Scientist: The target is a YpoC-like domain-containing protein from Planococcaceae. What is its site like?

Colleague: It is mostly helical, with adjoining loops, and mixes aromatic side chains with arginines and other polar groups. The structures and binding effects here are all computed, and only experiments could confirm them.

Scientist: The target sequence is MPSQKLTENEIAPFFAEWAVIREQLISLHRERSRQAAVTAADAIALYECLLLHCAEYDLMPVNGKERLHFIKANSGNYAAFRQLDELFSEMKKKIAVKRSQLNNANGAGAVPEGHGS

The starting design, an 80-residue minibinder, is MTEEEADEAFPEEAAPGLSPRERELSRRIMRLFKILAVLSSMIEMMKGNEEKRGMRERAKRRREEVLRMIEQAAKEEAAA

Modelled complex:
Amino acid sequence: MPSQKLTENEIAPFFAEWAVIREQLISLHRERSRQAAVTAADAIALYECLLLHCAEYDLMPVNGKERLHFIKANSGNYAAFRQLDELFSEMKKKIAVKRSQLNNANGAGAVPEGHGS
Amino acid sequence: MTEEEADEAFPEEAAPGLSPRERELSRRIMRLFKILAVLSSMIEMMKGNEEKRGMRERAKRRREEVLRMIEQAAKEEAAA
Repeated sequence: MPSQKLTENEIAPFFAEWAVIREQLISLHRERSRQAAVTAADAIALYECLLLHCAEYDLMPVNGKERLHFIKANSGNYAAFRQLDELFSEMKKKIAVKRSQLNNANGAGAVPEGHGS
Repeated sequence: MTEEEADEAFPEEAAPGLSPRERELSRRIMRLFKILAVLSSMIEMMKGNEEKRGMRERAKRRREEVLRMIEQAAKEEAAA
């Protein structure tokens, strides 16, 4: 069977948690709270867990390593929050595209014949 | 704040305590990352094309310059 790792049920929890943390970061940046860096660390860990979850598919936003490096080095500032938000959004799109490709390949793929399955 | 305002103006309104300088630096960093994305796409598109080898090398050098500009902009924001 195609990998179950990219199904909506497997992926949705990552983005549900991100939505919660994102709202927290919005409030913290609005208040200029020093807690923003601490909460950003939670979001970074979540993003890295998402990357690891999808690792066999080699999914990465454009310049993802450089952008993540910038985010980690500047985790308390607003520009880093904006970049992290873009990384999650781009990752969501790449996952959806990959899921569709895997589903189409299975639906349109040739069934091996004569070998018994 | 409406959800529509949050999507477009949200990053700026989410940090109303940002000075004009901090906002300008944030926008500059965002633009630099967009330039970085274009350069990376160009470098990949020119991969294996001997006619564009020199152009590809220039794009790689420009990409490194943009990365340094991002680092410098981040230092300026931290110093502000």

The first candidate is M30L. In helix 2 of the binder, M30 rests against the target's R82. How does leucine fare?

Colleague: Predicted affinity is essentially unchanged, so the starting design remains the baseline. Leucine keeps that contact, suggesting that either hydrophobic side chain can lie along the arginine.

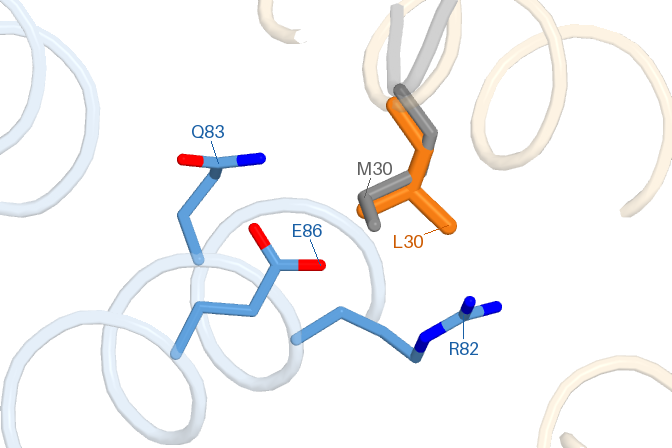
M30L beside target R82, Q83 and E86, with the old side chain gray, the new one orange and target residues blue. Dashes in these pictures mark polar contacts in a single prediction; the text goes by what most predictions agree on, which may be fewer bonds.

Scientist: What about A15K/E22I? The binder's loop residue A15 has no steady contact, while its E22, in helix 2, forms a salt bridge with target R32.

Colleague: The pair is strongly disfavored by the calculation. K15 grazes target R30, I22 meets target Y78, and helix 3 gains contacts with target N77 and Y78 while losing one with E66. The broken salt bridge and a lysine placed near an arginine could both contribute.

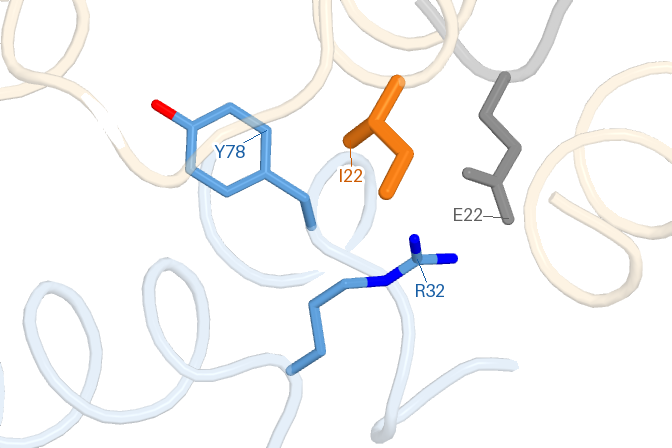
E22I with target R32 and Y78.

Scientist: And A14K/R63P? Binder A14, in helix 1, brushes target I26 and R30. Binder R63, in helix 3, hydrogen-bonds to target N63 and pairs with target E66.

Colleague: It comes out far behind in the prediction, with no reliable placement on the target. Proline cannot make arginine's polar contacts and tends to disrupt helices, though the lysine may share the blame.

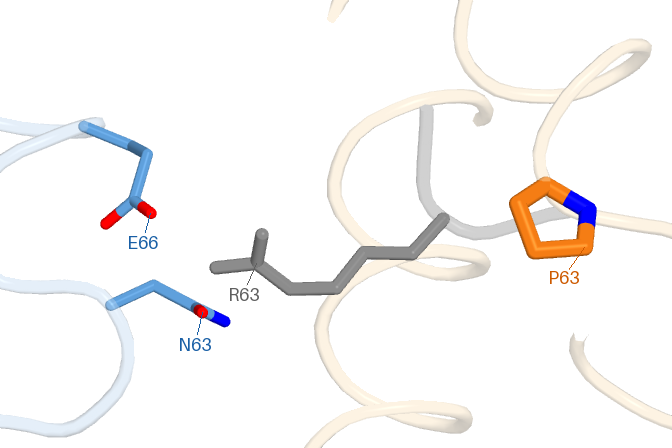
R63P laid onto the baseline's pose, with target N63 and E66.

Scientist: In helix 2, the binder's F33 nestles among target R67, F70 and Q83. What does F33I do?

Colleague: Predicted affinity is much lower, and the binding arrangement becomes uncertain. Isoleucine is hydrophobic too, but shorter and branched near the backbone, so it probably cannot fill the space a flat ring occupies.

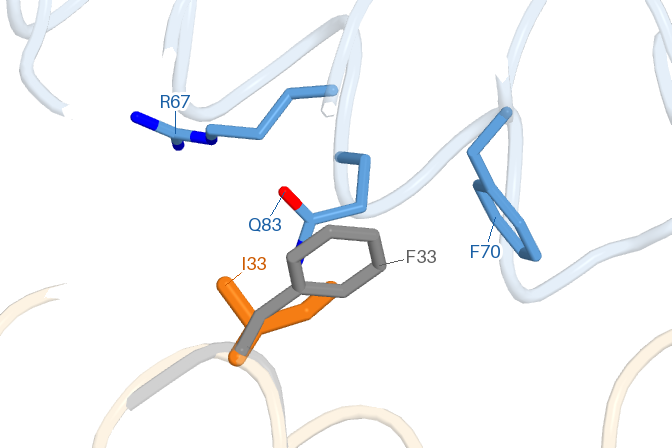
F33I laid onto the baseline's pose, with target R67, F70 and Q83.

Scientist: How about E77Y? This helix 3 glutamate lies against the target's N77.

Colleague: The calculation strongly favors it, and it becomes the baseline. Tyrosine keeps the contact, and binder M30 now also reaches target Q83. A broad, uncharged ring may cover the asparagine better, though the small change in contacts doesn't fully explain so large a gain.

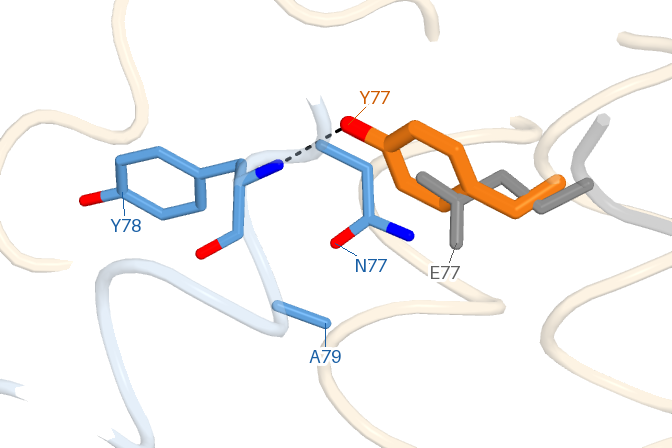
E77Y with target N77, Y78 and A79.

Scientist: With Y77 in the binder, what about D7E, in helix 1, where the aspartate has no steady target partner?

Colleague: The prediction hardly moves, and D7 stays. Glutamate finds no partner either, so the same charge on a longer side chain seems to add nothing.

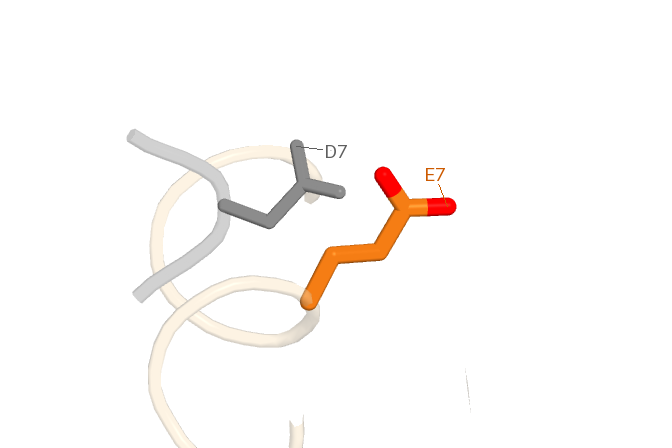
D7E, with no target residue near enough to draw.

Scientist: F33E/Y77G replaces the binder's ring among target R67, F70 and Q83, and its ring against target N77. What happens?

Colleague: That is computed to be unfavorable. The binder adopts a different pose, in which neither new residue holds a contact. Losing both aromatic surfaces is a plausible cause, and glycine may also loosen helix 3.

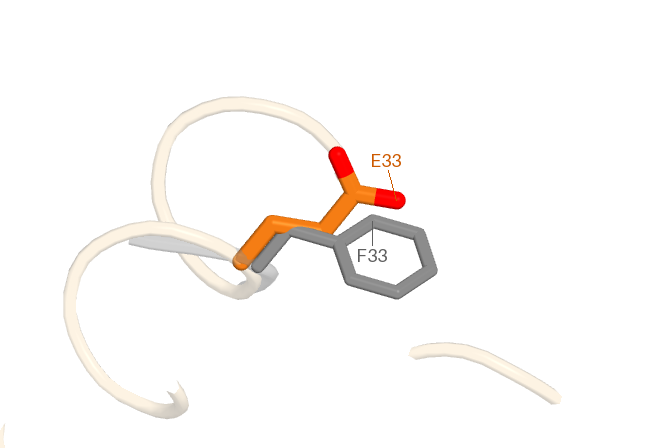
F33E, with the old binder laid onto the new pose and no target residue near enough to draw.

Scientist: Next is L18Q/E22A. The binder's loop residue L18 leans on target Y78, and its E22 pairs with target R32.

Colleague: This candidate comes out behind the baseline in the prediction. Q18 only skims target R32 and Y78, A22 has no steady partner, and binder M30 loses target Q83. A hydrophobic contact and a salt bridge fade together, so either could account for the drop.

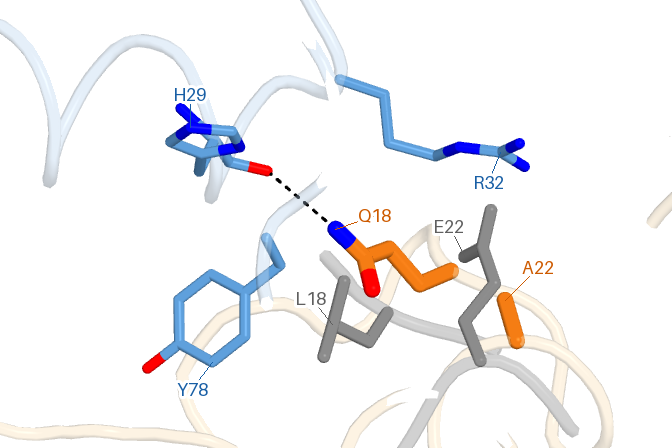
L18Q and E22A with target H29, R32 and Y78.

Scientist: And R63D/A74E, both in helix 3? Binder R63 engages target N63 and E66, while A74 lightly touches target F70 and N74.

Colleague: Predicted affinity falls sharply. The pose shifts and D63 holds no contact. E74 meets target F70 and hydrogen-bonds to target N74, but binder L36 loses its backbone hydrogen bond to target N63, and M30 leaves target Q83. Aspartate may be repelled by target E66, although the larger residue at 74 could also displace the binder.

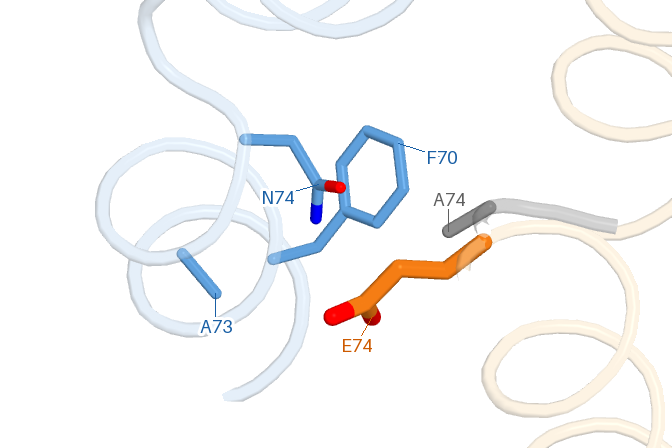
A74E with target F70, A73 and N74.

Scientist: Binder L36, in helix 2, sits against target N63 and shares a backbone hydrogen bond with it. What about L36F?

Colleague: The calculation disfavors it. The ring touches target N63 and E66, but the hydrogen bond goes, binder R63 loses both polar partners, and binder L67 leaves target E66. The extra bulk appears to crowd out its neighbors.

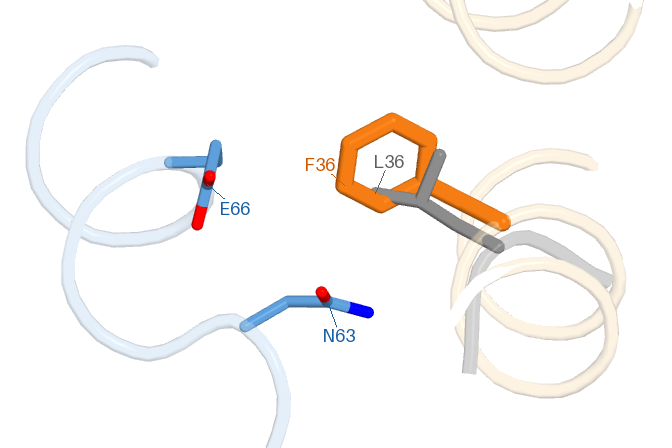
L36F with target N63 and E66.

Scientist: In helix 3, the binder's I70 lies against the target's F70. How does I70F do?

Colleague: It is computed to be very unfavorable, and no dependable pose emerges. Aromatic rings can stack well, but this spot probably lacks room for another.

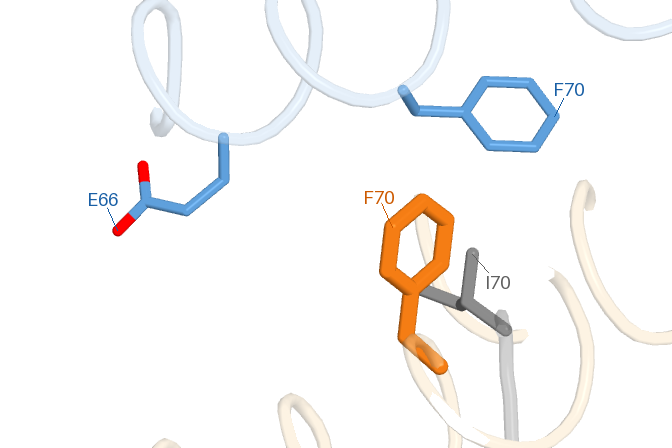
The binder's I70F with target E66 and F70.

Scientist: What about P11M/S26A? Binder P11, in helix 1, has no steady contact, and S26, in helix 2, just brushes target Y78 and A79.

Colleague: The pair comes out ahead in the prediction and joins Y77 in the baseline. Binder M11 settles against target Y78, adding a backbone hydrogen bond, while A26 remains a light contact. Elsewhere in helix 1, D7 forms a salt bridge with target R82, F10 reaches target F81, and E13 gains a backbone hydrogen bond with target R30. Binder M30 loses target Q83. Removing proline may let helix 1 lie closer, and alanine may steady helix 2, but their effects can't be separated.

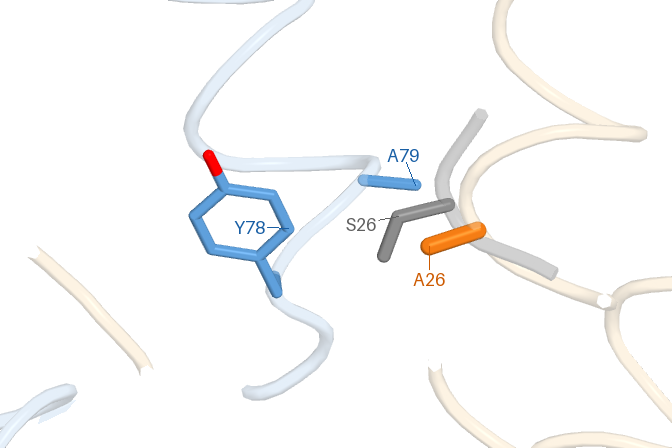
S26A with target Y78 and A79.

Scientist: From there, what does P16A/L67V do? The binder's loop residue P16 rests on target R30, and its L67, in helix 3, on target E66.

Colleague: Predicted affinity is lower. A16 retains only a glancing contact, and V67 has no steady one. Binder F10 leaves target Y78 and F81. Binder D7 switches from target R82 to R22, coming near the like-charged D85, while binder E8 takes over R82. The smaller side chains probably fit less snugly, and losing proline may relax the loop.

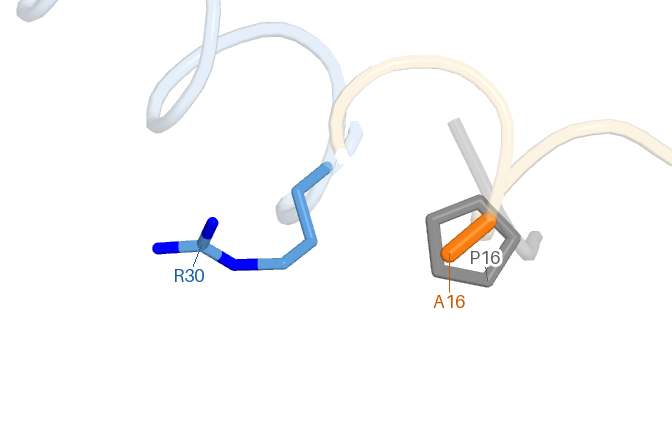
P16A with target R30.

Scientist: Binder D7 pairs with target R82 in this baseline. What about D7I?

Colleague: The calculation finds little difference, so D7 is kept. Isoleucine merely grazes target Y78 and R82. Binder F10 trades target I26 for D85, while binder A14 meets target I26 and binder A26 closes on target Y78. The salt bridge may be worth little, or these contacts may compensate.

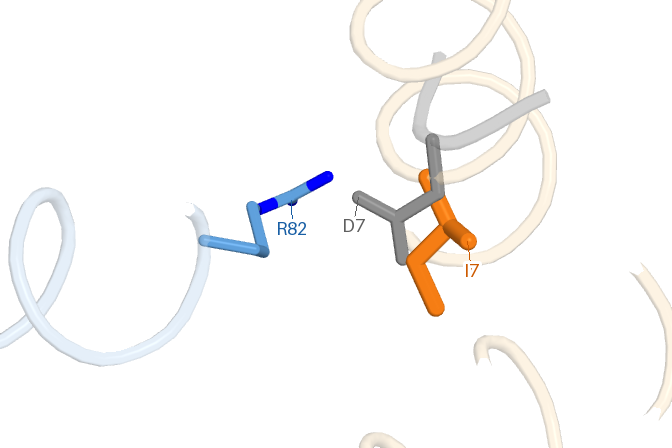
D7I with target R82.

Scientist: And E13F/F33Y? Binder E13 has a backbone hydrogen bond with target R30, and F33 sits among target R67, F70 and Q83.

Colleague: It is level with the baseline in the prediction and isn't carried forward. F13 keeps the hydrogen bond and adds contact with target I26, while Y33 keeps phenylalanine's partners. That fits a preference for an aromatic ring at binder position 33.

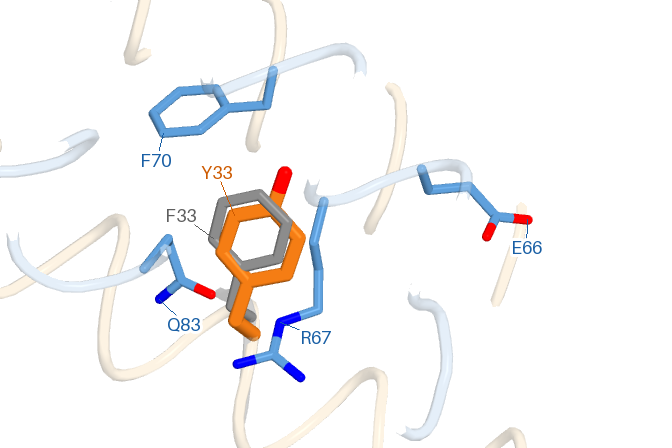
F33Y with target E66, R67, F70 and Q83.

Scientist: How about M30N/R63F? Binder M30 touches target R82, and binder R63 makes its polar contacts with target N63 and E66.

Colleague: Predicted affinity is about the same, so the baseline stands. Binder N30 hydrogen-bonds to target Q83, and binder F63 lies across target N63 and E66. Binder D7 approaches the like-charged target E86, A26 gains target Y78, and F10 loses target I26. The arginine's salt bridge looks replaceable, perhaps by the ring's packing, though the two mutations may offset each other.

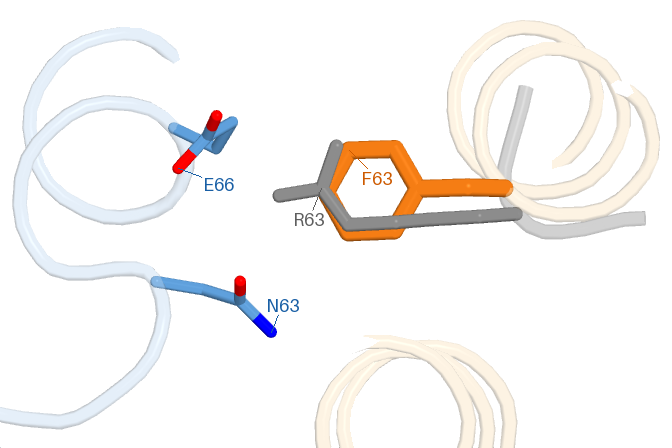
R63F with target N63 and E66.

Scientist: Binder A74 rests against target F70 in this baseline. What does A74L do?

Colleague: It is disfavored by the calculation. Leucine touches target F70 and N74, while binder A14 gains target I26 and binder A26 gains target Y78. Those added contacts don't explain the decline. Space may be tight here, which would also fit the candidate containing A74E.

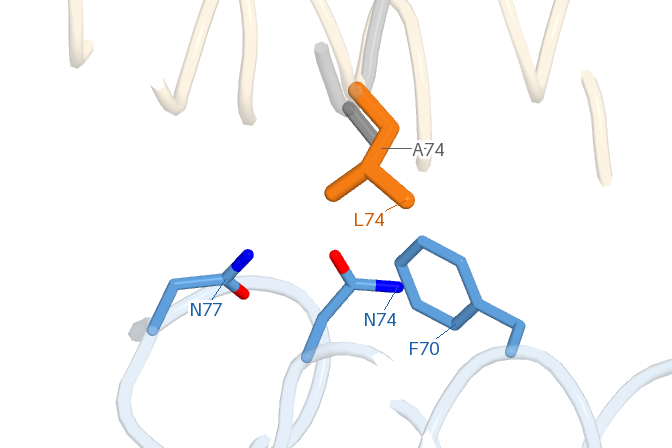
A74L with target F70, N74 and N77.

Scientist: Which design is best overall?

Colleague: The one carrying P11M/S26A/E77Y. It comes out far ahead of the start in the prediction, with a confidently modelled interface. Its sequence is MTEEEADEAFMEEAAPGLSPRERELARRIMRLFKILAVLSSMIEMMKGNEEKRGMRERAKRRREEVLRMIEQAAKEYAAA

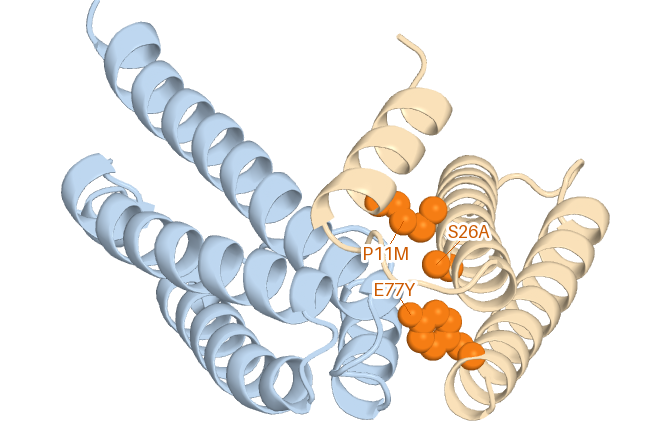
The final complex, with the target pale blue, the binder pale orange and side chains that differ from the start as orange spheres.

Scientist: So what does this target want from a binder?

Colleague: The predictions favor a closely fitted hydrophobic center around target F70: an aromatic ring at binder position 33, isoleucines at 29 and 70, and a small alanine at 74. They favor tyrosine at binder 77 against target N77, and leucine at 36 beside target N63.

Along helix 1 and the loop, the favored design surrounds target Y78 with F10, M11 and L18, rests P16 on target R30, and pairs E22 with target R32. It also has A26 and L67. The evidence for these comes from paired mutations or contacts alone, so their individual worth is less certain. Binder positions 7, 13 and 30 look more tolerant, and 63 accepts arginine or, alongside M30N, phenylalanine.

The predictions argue against losing the ring at binder 33, adding bulk at 36, 70 or 74, and, more tentatively, putting proline or an acid at 63 or removing the acid at 22. Added contacts alone are no guarantee of higher predicted affinity.